# Fitting a minibinder to the helices of a DUF5655 protein

The target is a DUF5655 domain-containing protein from unclassified Acidobacteriota, possibly represented here by a single domain. The binder is a helical miniprotein of 73 residues.

Target: MEIGIVRNRLTRAIAGARERTQQRRERTVTAGRAYEQFLEVVATPLARQIASSLKAEGYSFTVFTPGGGLRLANDRGRDDFIEFALDAASEPAQVVCRVSHTHGSRTLSDERPVKPHTPPDALTEEDVLAFLLDALEPWIER

Starting binder: DLDRLLRSLPRAYRAALKSPGADDGSKQFLRRLFSAFLKSVRDNGGDSERIRRKARFFTLLFSAALRRHRRRQ

Predicted structure:
Amino acid sequence: MEIGIVRNRLTRAIAGARERTQQRRERTVTAGRAYEQFLEVVATPLARQIASSLKAEGYSFTVFTPGGGLRLANDRGRDDFIEFALDAASEPAQVVCRVSHTHGSRTLSDERPVKPHTPPDALTEEDVLAFLLDALEPWIER
Amino acid sequence: DLDRLLRSLPRAYRAALKSPGADDGSKQFLRRLFSAFLKSVRDNGGDSERIRRKARFFTLLFSAALRRHRRRQ
């Protein structure tokens, strides 16, 4: 067996792995930028409009933007919240929400995409509104 | 009462869009609310109780948004 052939195959394999890692990092950065714009332009203004409209009906929700994130919390419940996050590990990257609400002594929570298999730059205001209508319903009926 | 709610919402929605002096942002928000409600009804087709709950929730948000829309005039 020629040692030069083995060394050349290993060199190409390492170079290929480094290239795939770099491409993944670049896609993660691009998705992060699109997510920040989605939060600023689409999700946060919509969440504030919904919270303001619900406040007029006697439902108090607080919109938090910690560190450029977005969280909508029900002031009545101790663990009732909807928190947006980027799932950059999925392909394509997608926006997910952690939805938590307390029923009696138990807290029920899940995490689901705003719209499956949809990157931040393809989400519309209508998509986010439809998701929030579903997520907020249990809090309104309590 | 669900049939009454569902019959009245399209009329109230169209009336709000025709309001003179309403800004484009308020009209767009009402349009988005109505589209999201229709999507929610479609996604829960065949489950009348879930549709009824969604209709009550949508009616709450729509009424609040319509009151804000009218105040901006």

The site spans two mostly helical stretches of the target, Leu46 to Tyr59 and Glu125 to Glu141, where leucines and isoleucines mingle with acidic and other polar residues. All structures here are modeled, and every effect on binding is a prediction rather than a measurement.

Each trial mutates the working design, the best so far. At first this is the starting binder, which has no reliable placement on the target.

## 1. A64G

Checked in silico, A64G looks like an upgrade in predicted binding. The binder now settles into a defined pose, with the backbone of Gly64, in helix 3, hydrogen-bonded to the target's Glu57. Losing the methyl group probably lets the helices approach closely. The mutation is kept.

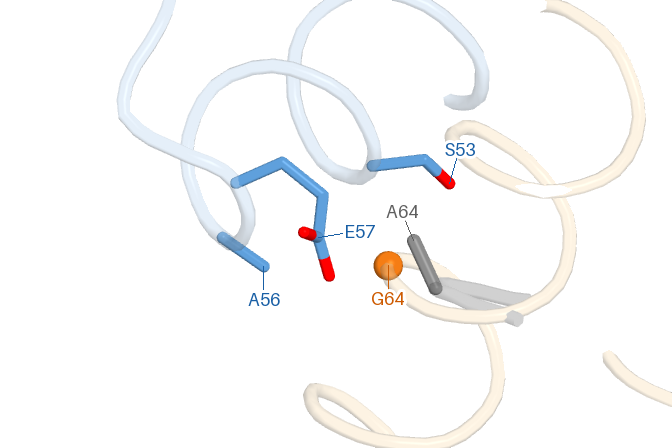
A64G near target Ser53, Ala56 and Glu57, with the old side chain gray, the new one orange and target residues blue. In every panel, a dashed line is a polar contact in that particular model; the text follows the consensus of the predictions, so the two can differ.

## 2. A36G, R53K and L61I

Compared with the working design, this variant is predicted to bind worse. Before mutation, Ala36 in helix 2 rests on target Leu129 and Ala130, while in helix 3 Arg53 pairs with target Glu137 and Leu61 meets target Leu54. The changes look conservative, yet the pose becomes uncertain, and all three are dropped.

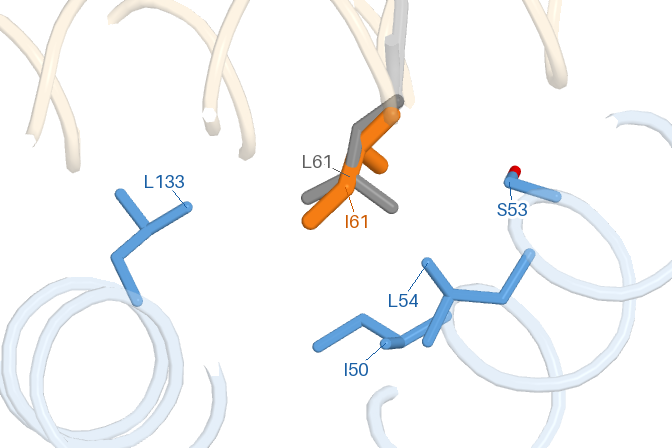
L61I beside target Ile50, Ser53, Leu54 and Leu133.

## 3. F29R, L61V and R68W

With these mutations in place, predicted binding is far weaker. They replace Phe29 of helix 2, which lies against target Gln49 and Ile50, shorten Leu61, and remove Arg68's hydrogen bond to target Ser52. No dependable pose remains. A charge on nonpolar surface is a plausible cause, though untested alone, and the set is discarded.

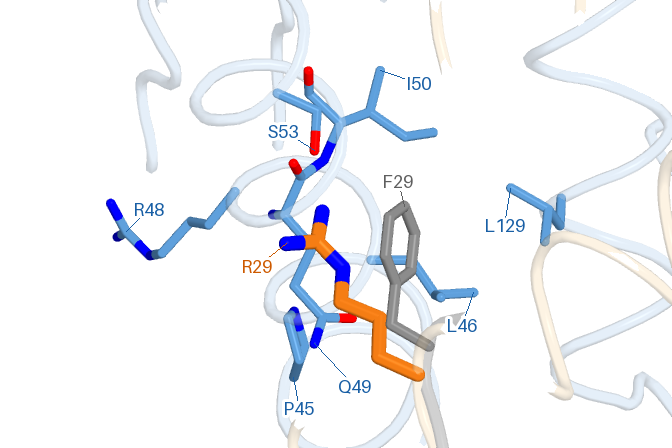
F29R laid onto the earlier pose, near target Leu46, Gln49, Ile50 and Leu129.

## 4. A36K, L60F and R67Q

This variant is expected to bind far worse. Lysine crowds the position facing target Leu129 and Ala130, and phenylalanine replaces a leucine lying against target Glu57 and Tyr59. Arg67, which bonds to the backbone of target Ala56, loses the charge for its salt bridge with Glu57. The model cannot place the variant, and it is set aside.

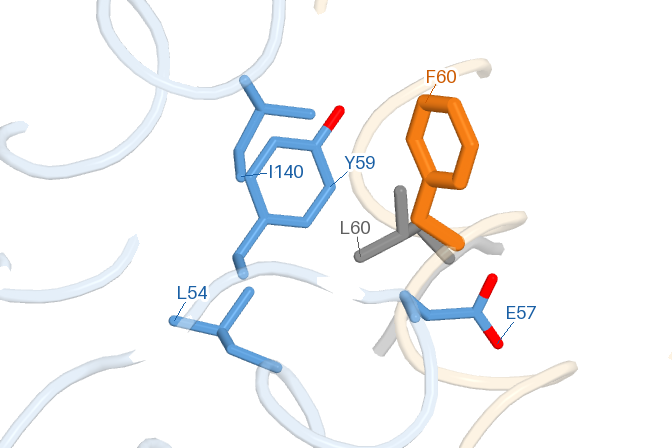
L60F among target Leu54, Glu57, Tyr59 and Ile140.

## 5. R72Q

In silico, R72Q leaves predicted binding about the same. Neither side chain makes lasting target contact from this end of helix 3, which probably explains the indifference. Arg72 stays.

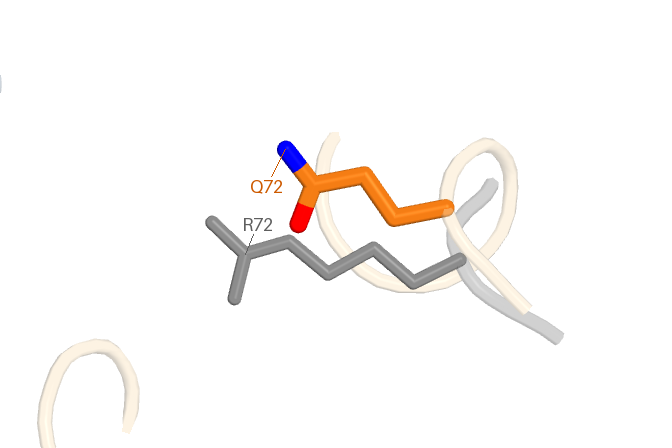
R72Q, with no target residue close enough to draw.

## 6. L33R

Against the working design, L33R is predicted to bind far worse. Leu33, in helix 2, nestles against target Leu129 and Leu133, whereas the arginine variant has no settled pose. Burying a charge between leucines is probably too costly, and Leu33 is retained.

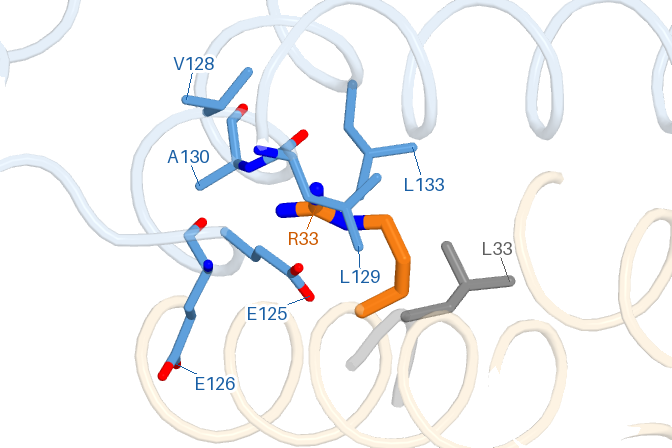
L33R laid onto the earlier pose, near target Glu126, Leu129, Ala130 and Leu133.

## 7. L60A, S63A and R68K

With these three mutations, modeled binding is weaker. The alanines trim Leu60's packing surface and remove the Ser63 hydroxyl that bonds to target Glu57, while lysine shortens the reach toward target Ser52. The pose becomes unreliable, with no single cause identifiable, and none is adopted.

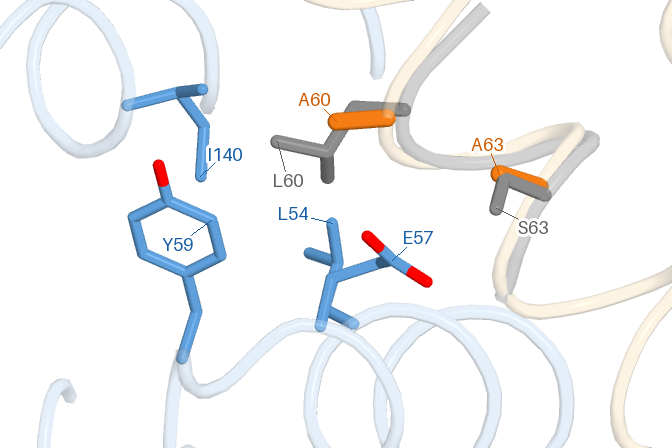
L60A and S63A near target Leu54, Glu57, Tyr59 and Ile140.

## 8. L33V, R53N and G64M

This variant is expected to bind far worse and is rejected. Valine offers less reach toward target Leu129 and Leu133, and asparagine cannot form Arg53's salt bridge. Methionine adds bulk where Gly64 approaches target Glu57. The binder loses its defined placement, consistent with position 64 having little room, although the other mutations may contribute.

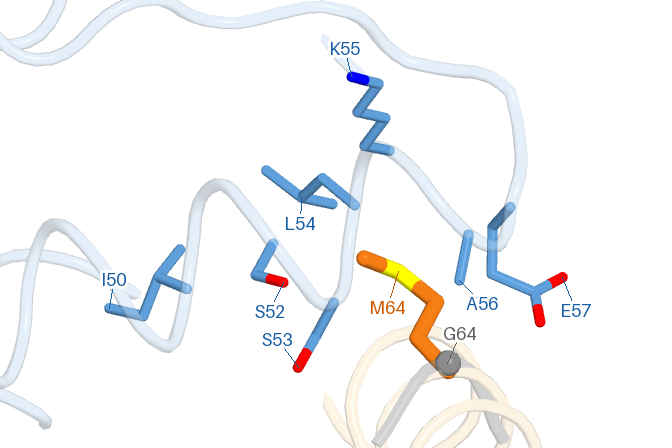
G64M laid onto the earlier pose, near target Ser53, Leu54, Ala56 and Glu57.

## 9. R32L

Checked computationally, R32L improves predicted binding and joins the working design. Arg32, in helix 2, both leans on target Glu125 and forms a salt bridge with it. Leucine preserves only the packing. An exposed ion pair may be worth less here than a compact nonpolar side chain, though the contacts alone do not explain the gain.

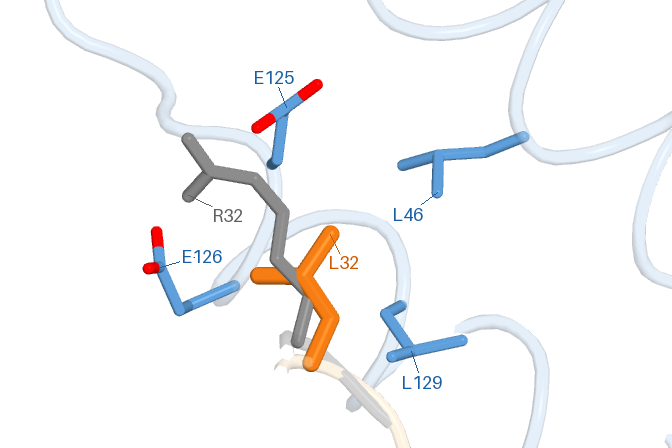
R32L beside target Leu46, Glu125, Glu126 and Leu129.

## 10. F29L

Compared with the working design, F29L is predicted to bind far worse. Phe29 covers target Leu46, Gln49 and Ile50, but leucine reaches only Gln49. A renewed salt bridge from binder Arg53 to target Glu137 does not compensate. This patch apparently needs the ring's breadth as well as its hydrophobicity, so Phe29 stays.

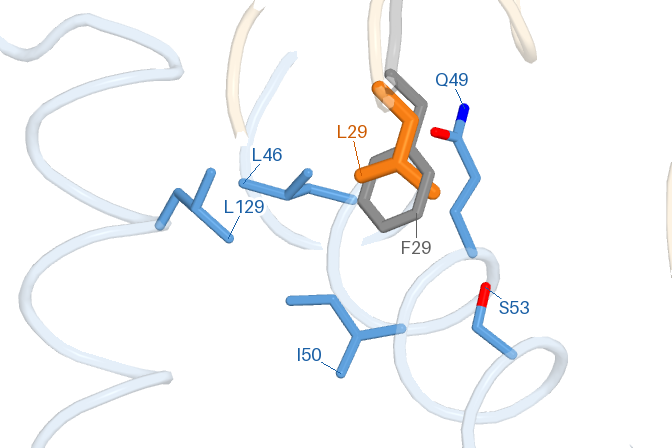
F29L facing target Leu46, Gln49, Ile50 and Leu129.

## 11. L2A, A15R and A36V

With these mutations in place, predicted binding is stronger, and all three are kept. Positions 2 and 15, in helix 1, have no persistent target contact before or after. Ala36 by now only grazes target Leu129 and Leu133, whereas Val36 fits against Glu126, Leu129 and Ala130. Binder Ser35 also gains a hydrogen bond to Glu126. Fuller packing is a plausible explanation, but valine is not tested alone.

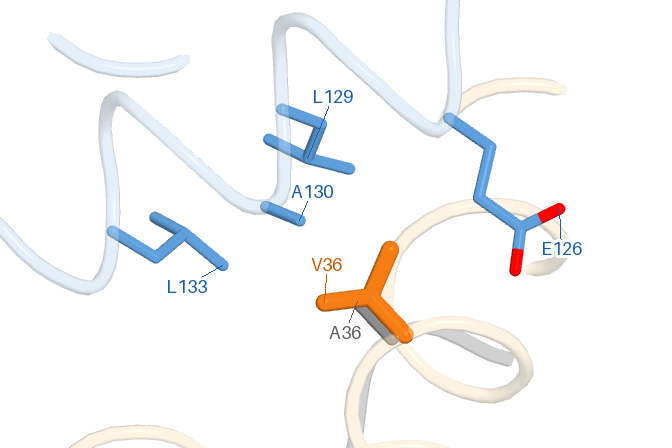
A36V against target Glu126, Leu129, Ala130 and Leu133.

## 12. V36K

The V36K variant is expected to bind far worse. Lysine still touches target Leu129 and Ala130 but loses Glu126. Binder Leu32 picks up contact with that glutamate, while Ser35's hydrogen bond to it disappears. Despite the nearby acid, the position seems to suit a compact nonpolar group, and Val36 remains.

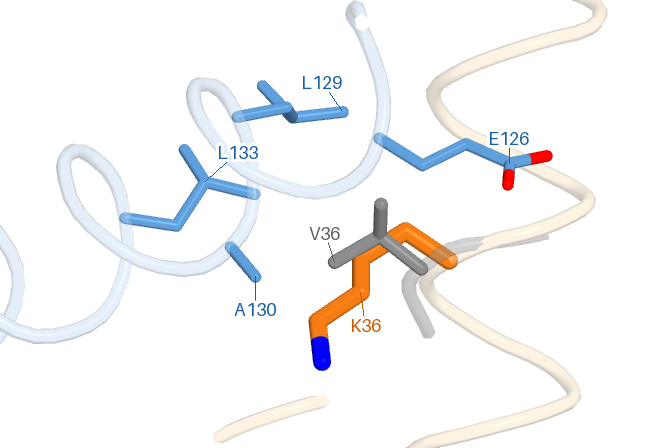
V36K near target Glu126, Leu129, Ala130 and Leu133.

## 13. R53E and R68V

In silico, this pair is an upgrade in predicted binding and is carried forward. Arg53, now paired with target Glu141, becomes a glutamate that merely brushes Glu137. Val68 preserves packing on target Ser52 but gives up arginine's hydrogen bond to Ser53.

These local losses do not explain the gain, which may come from better seating of helix 2. There, Gly25 gains a backbone hydrogen bond to target Gln49, Phe29 reaches target Leu129, and Leu32 meets target Glu126.

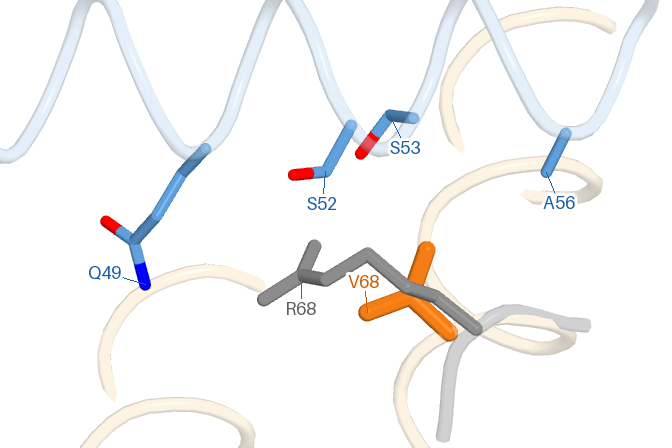
R68V beside target Gln49, Ser52, Ser53 and Ala56.

## 14. R56K, F57G, L61R and R67L

Against the working design, this variant is predicted to bind far worse and is discarded. Arg56 has no regular target contact, but Phe57 spans target Leu133, Leu136, Glu137 and Ile140, and glycine removes that cover. Arginine puts charge where Leu61 meets target Leu54 and Leu133, and Leu67 cannot reproduce arginine's bonds to target Ala56 and Glu57. Any of these three changes could explain why no credible pose emerges.

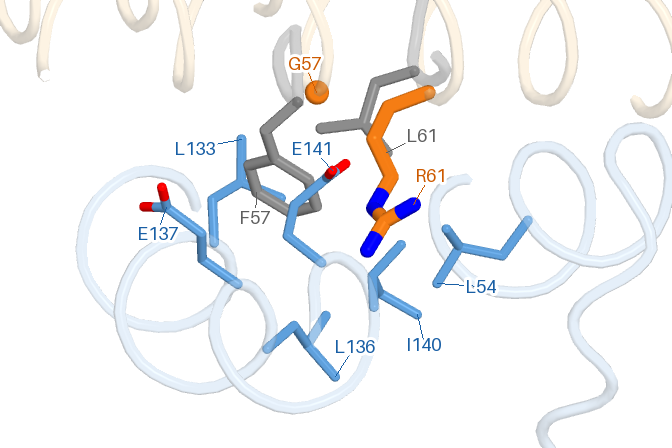
L61R and F57G laid onto the earlier pose, near target Leu54, Leu133, Leu136 and Ile140.

## 15. G25E

With G25E in place, modeled binding is about the same. Glycine's backbone hydrogen bond to target Gln49 gives way to a glancing contact, suggesting that this bond is dispensable. The working design keeps Gly25.

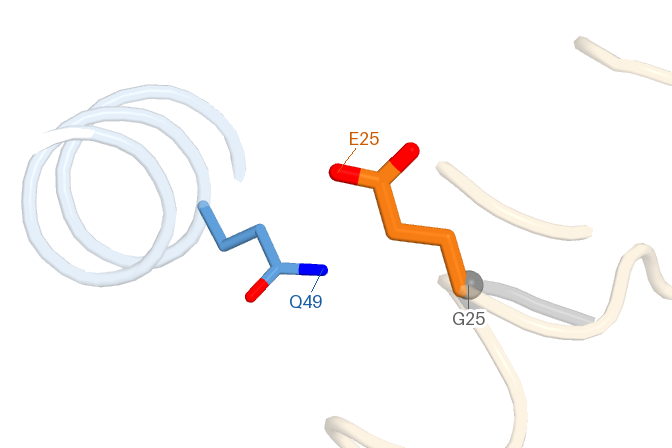
G25E next to target Gln49.

## 16. G25E, Q28H, A65V and H69V

This variant is expected to bind better and becomes the working design. Glu25 here hydrogen-bonds to target Gln49. Where Gln28 only skims target Glu125, His28 packs against it and forms a hydrogen bond. Position 65 still grazes target Ser53, and position 69 still lacks stable contact. Binder Arg67 trades its bond to the backbone of target Ala56 for packing on Glu57.

Since G25E alone changes little, the gain presumably needs at least one companion mutation, with Q28H a plausible but unproven contributor.

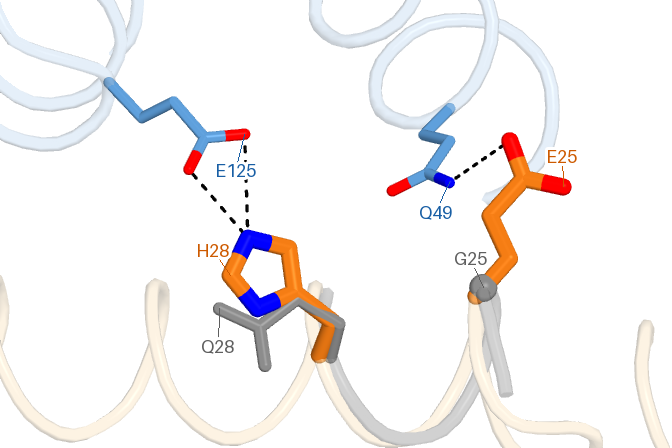
G25E and Q28H with target Gln49 and Glu125.

## What the target asks of a binder

The design from trial 16 is the best overall, with a confidently modeled interface and far better predicted binding than the start.

Final binder: DADRLLRSLPRAYRRALKSPGADDESKHFLRLLFSVFLKSVRDNGGDSERIREKARFFTLLFSGVLRVVRRRQ

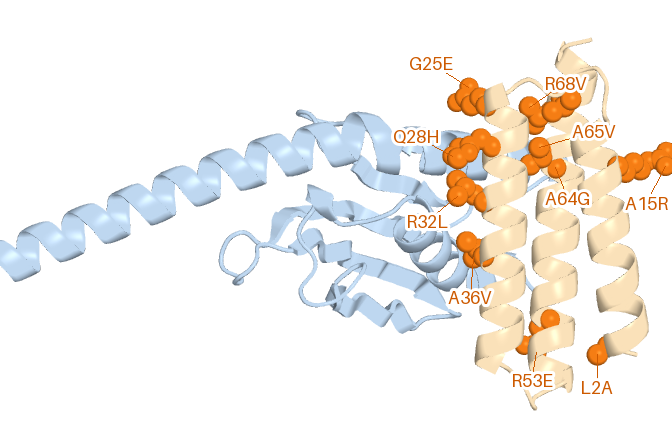
The final complex, with the target pale blue, the binder pale orange and side chains that differ from the start as orange spheres.

The predictions favor a nonpolar center built from binder helices 2 and 3. Helix 2 supplies a broad ring at 29 for target Leu46, Ile50 and Leu129, leucines at 32 and 33, and a compact valine at 36. Helix 3 supplies Phe57, Phe58 and Leu61 around target Leu133, although their individual contributions are untested. Position 64 does best as glycine, close to target Glu57.

Polar partners line the rim. Binder Ser63 and Arg67 engage target Glu57, His28 and Ser35 bond to target Glu125 and Glu126, and Arg50 and Lys54 pair with target Glu137. Not every acid needs a countercharge, however: improved designs give up arginines at 32 and 53, and Glu53 is tolerated near target Glu137.

The models argue most clearly against shrinking Phe29 and against long, positively charged side chains at 33 or 36. With less certainty, they also discourage adding bulk at 64 and disturbing the packing at 57, 60 and 61.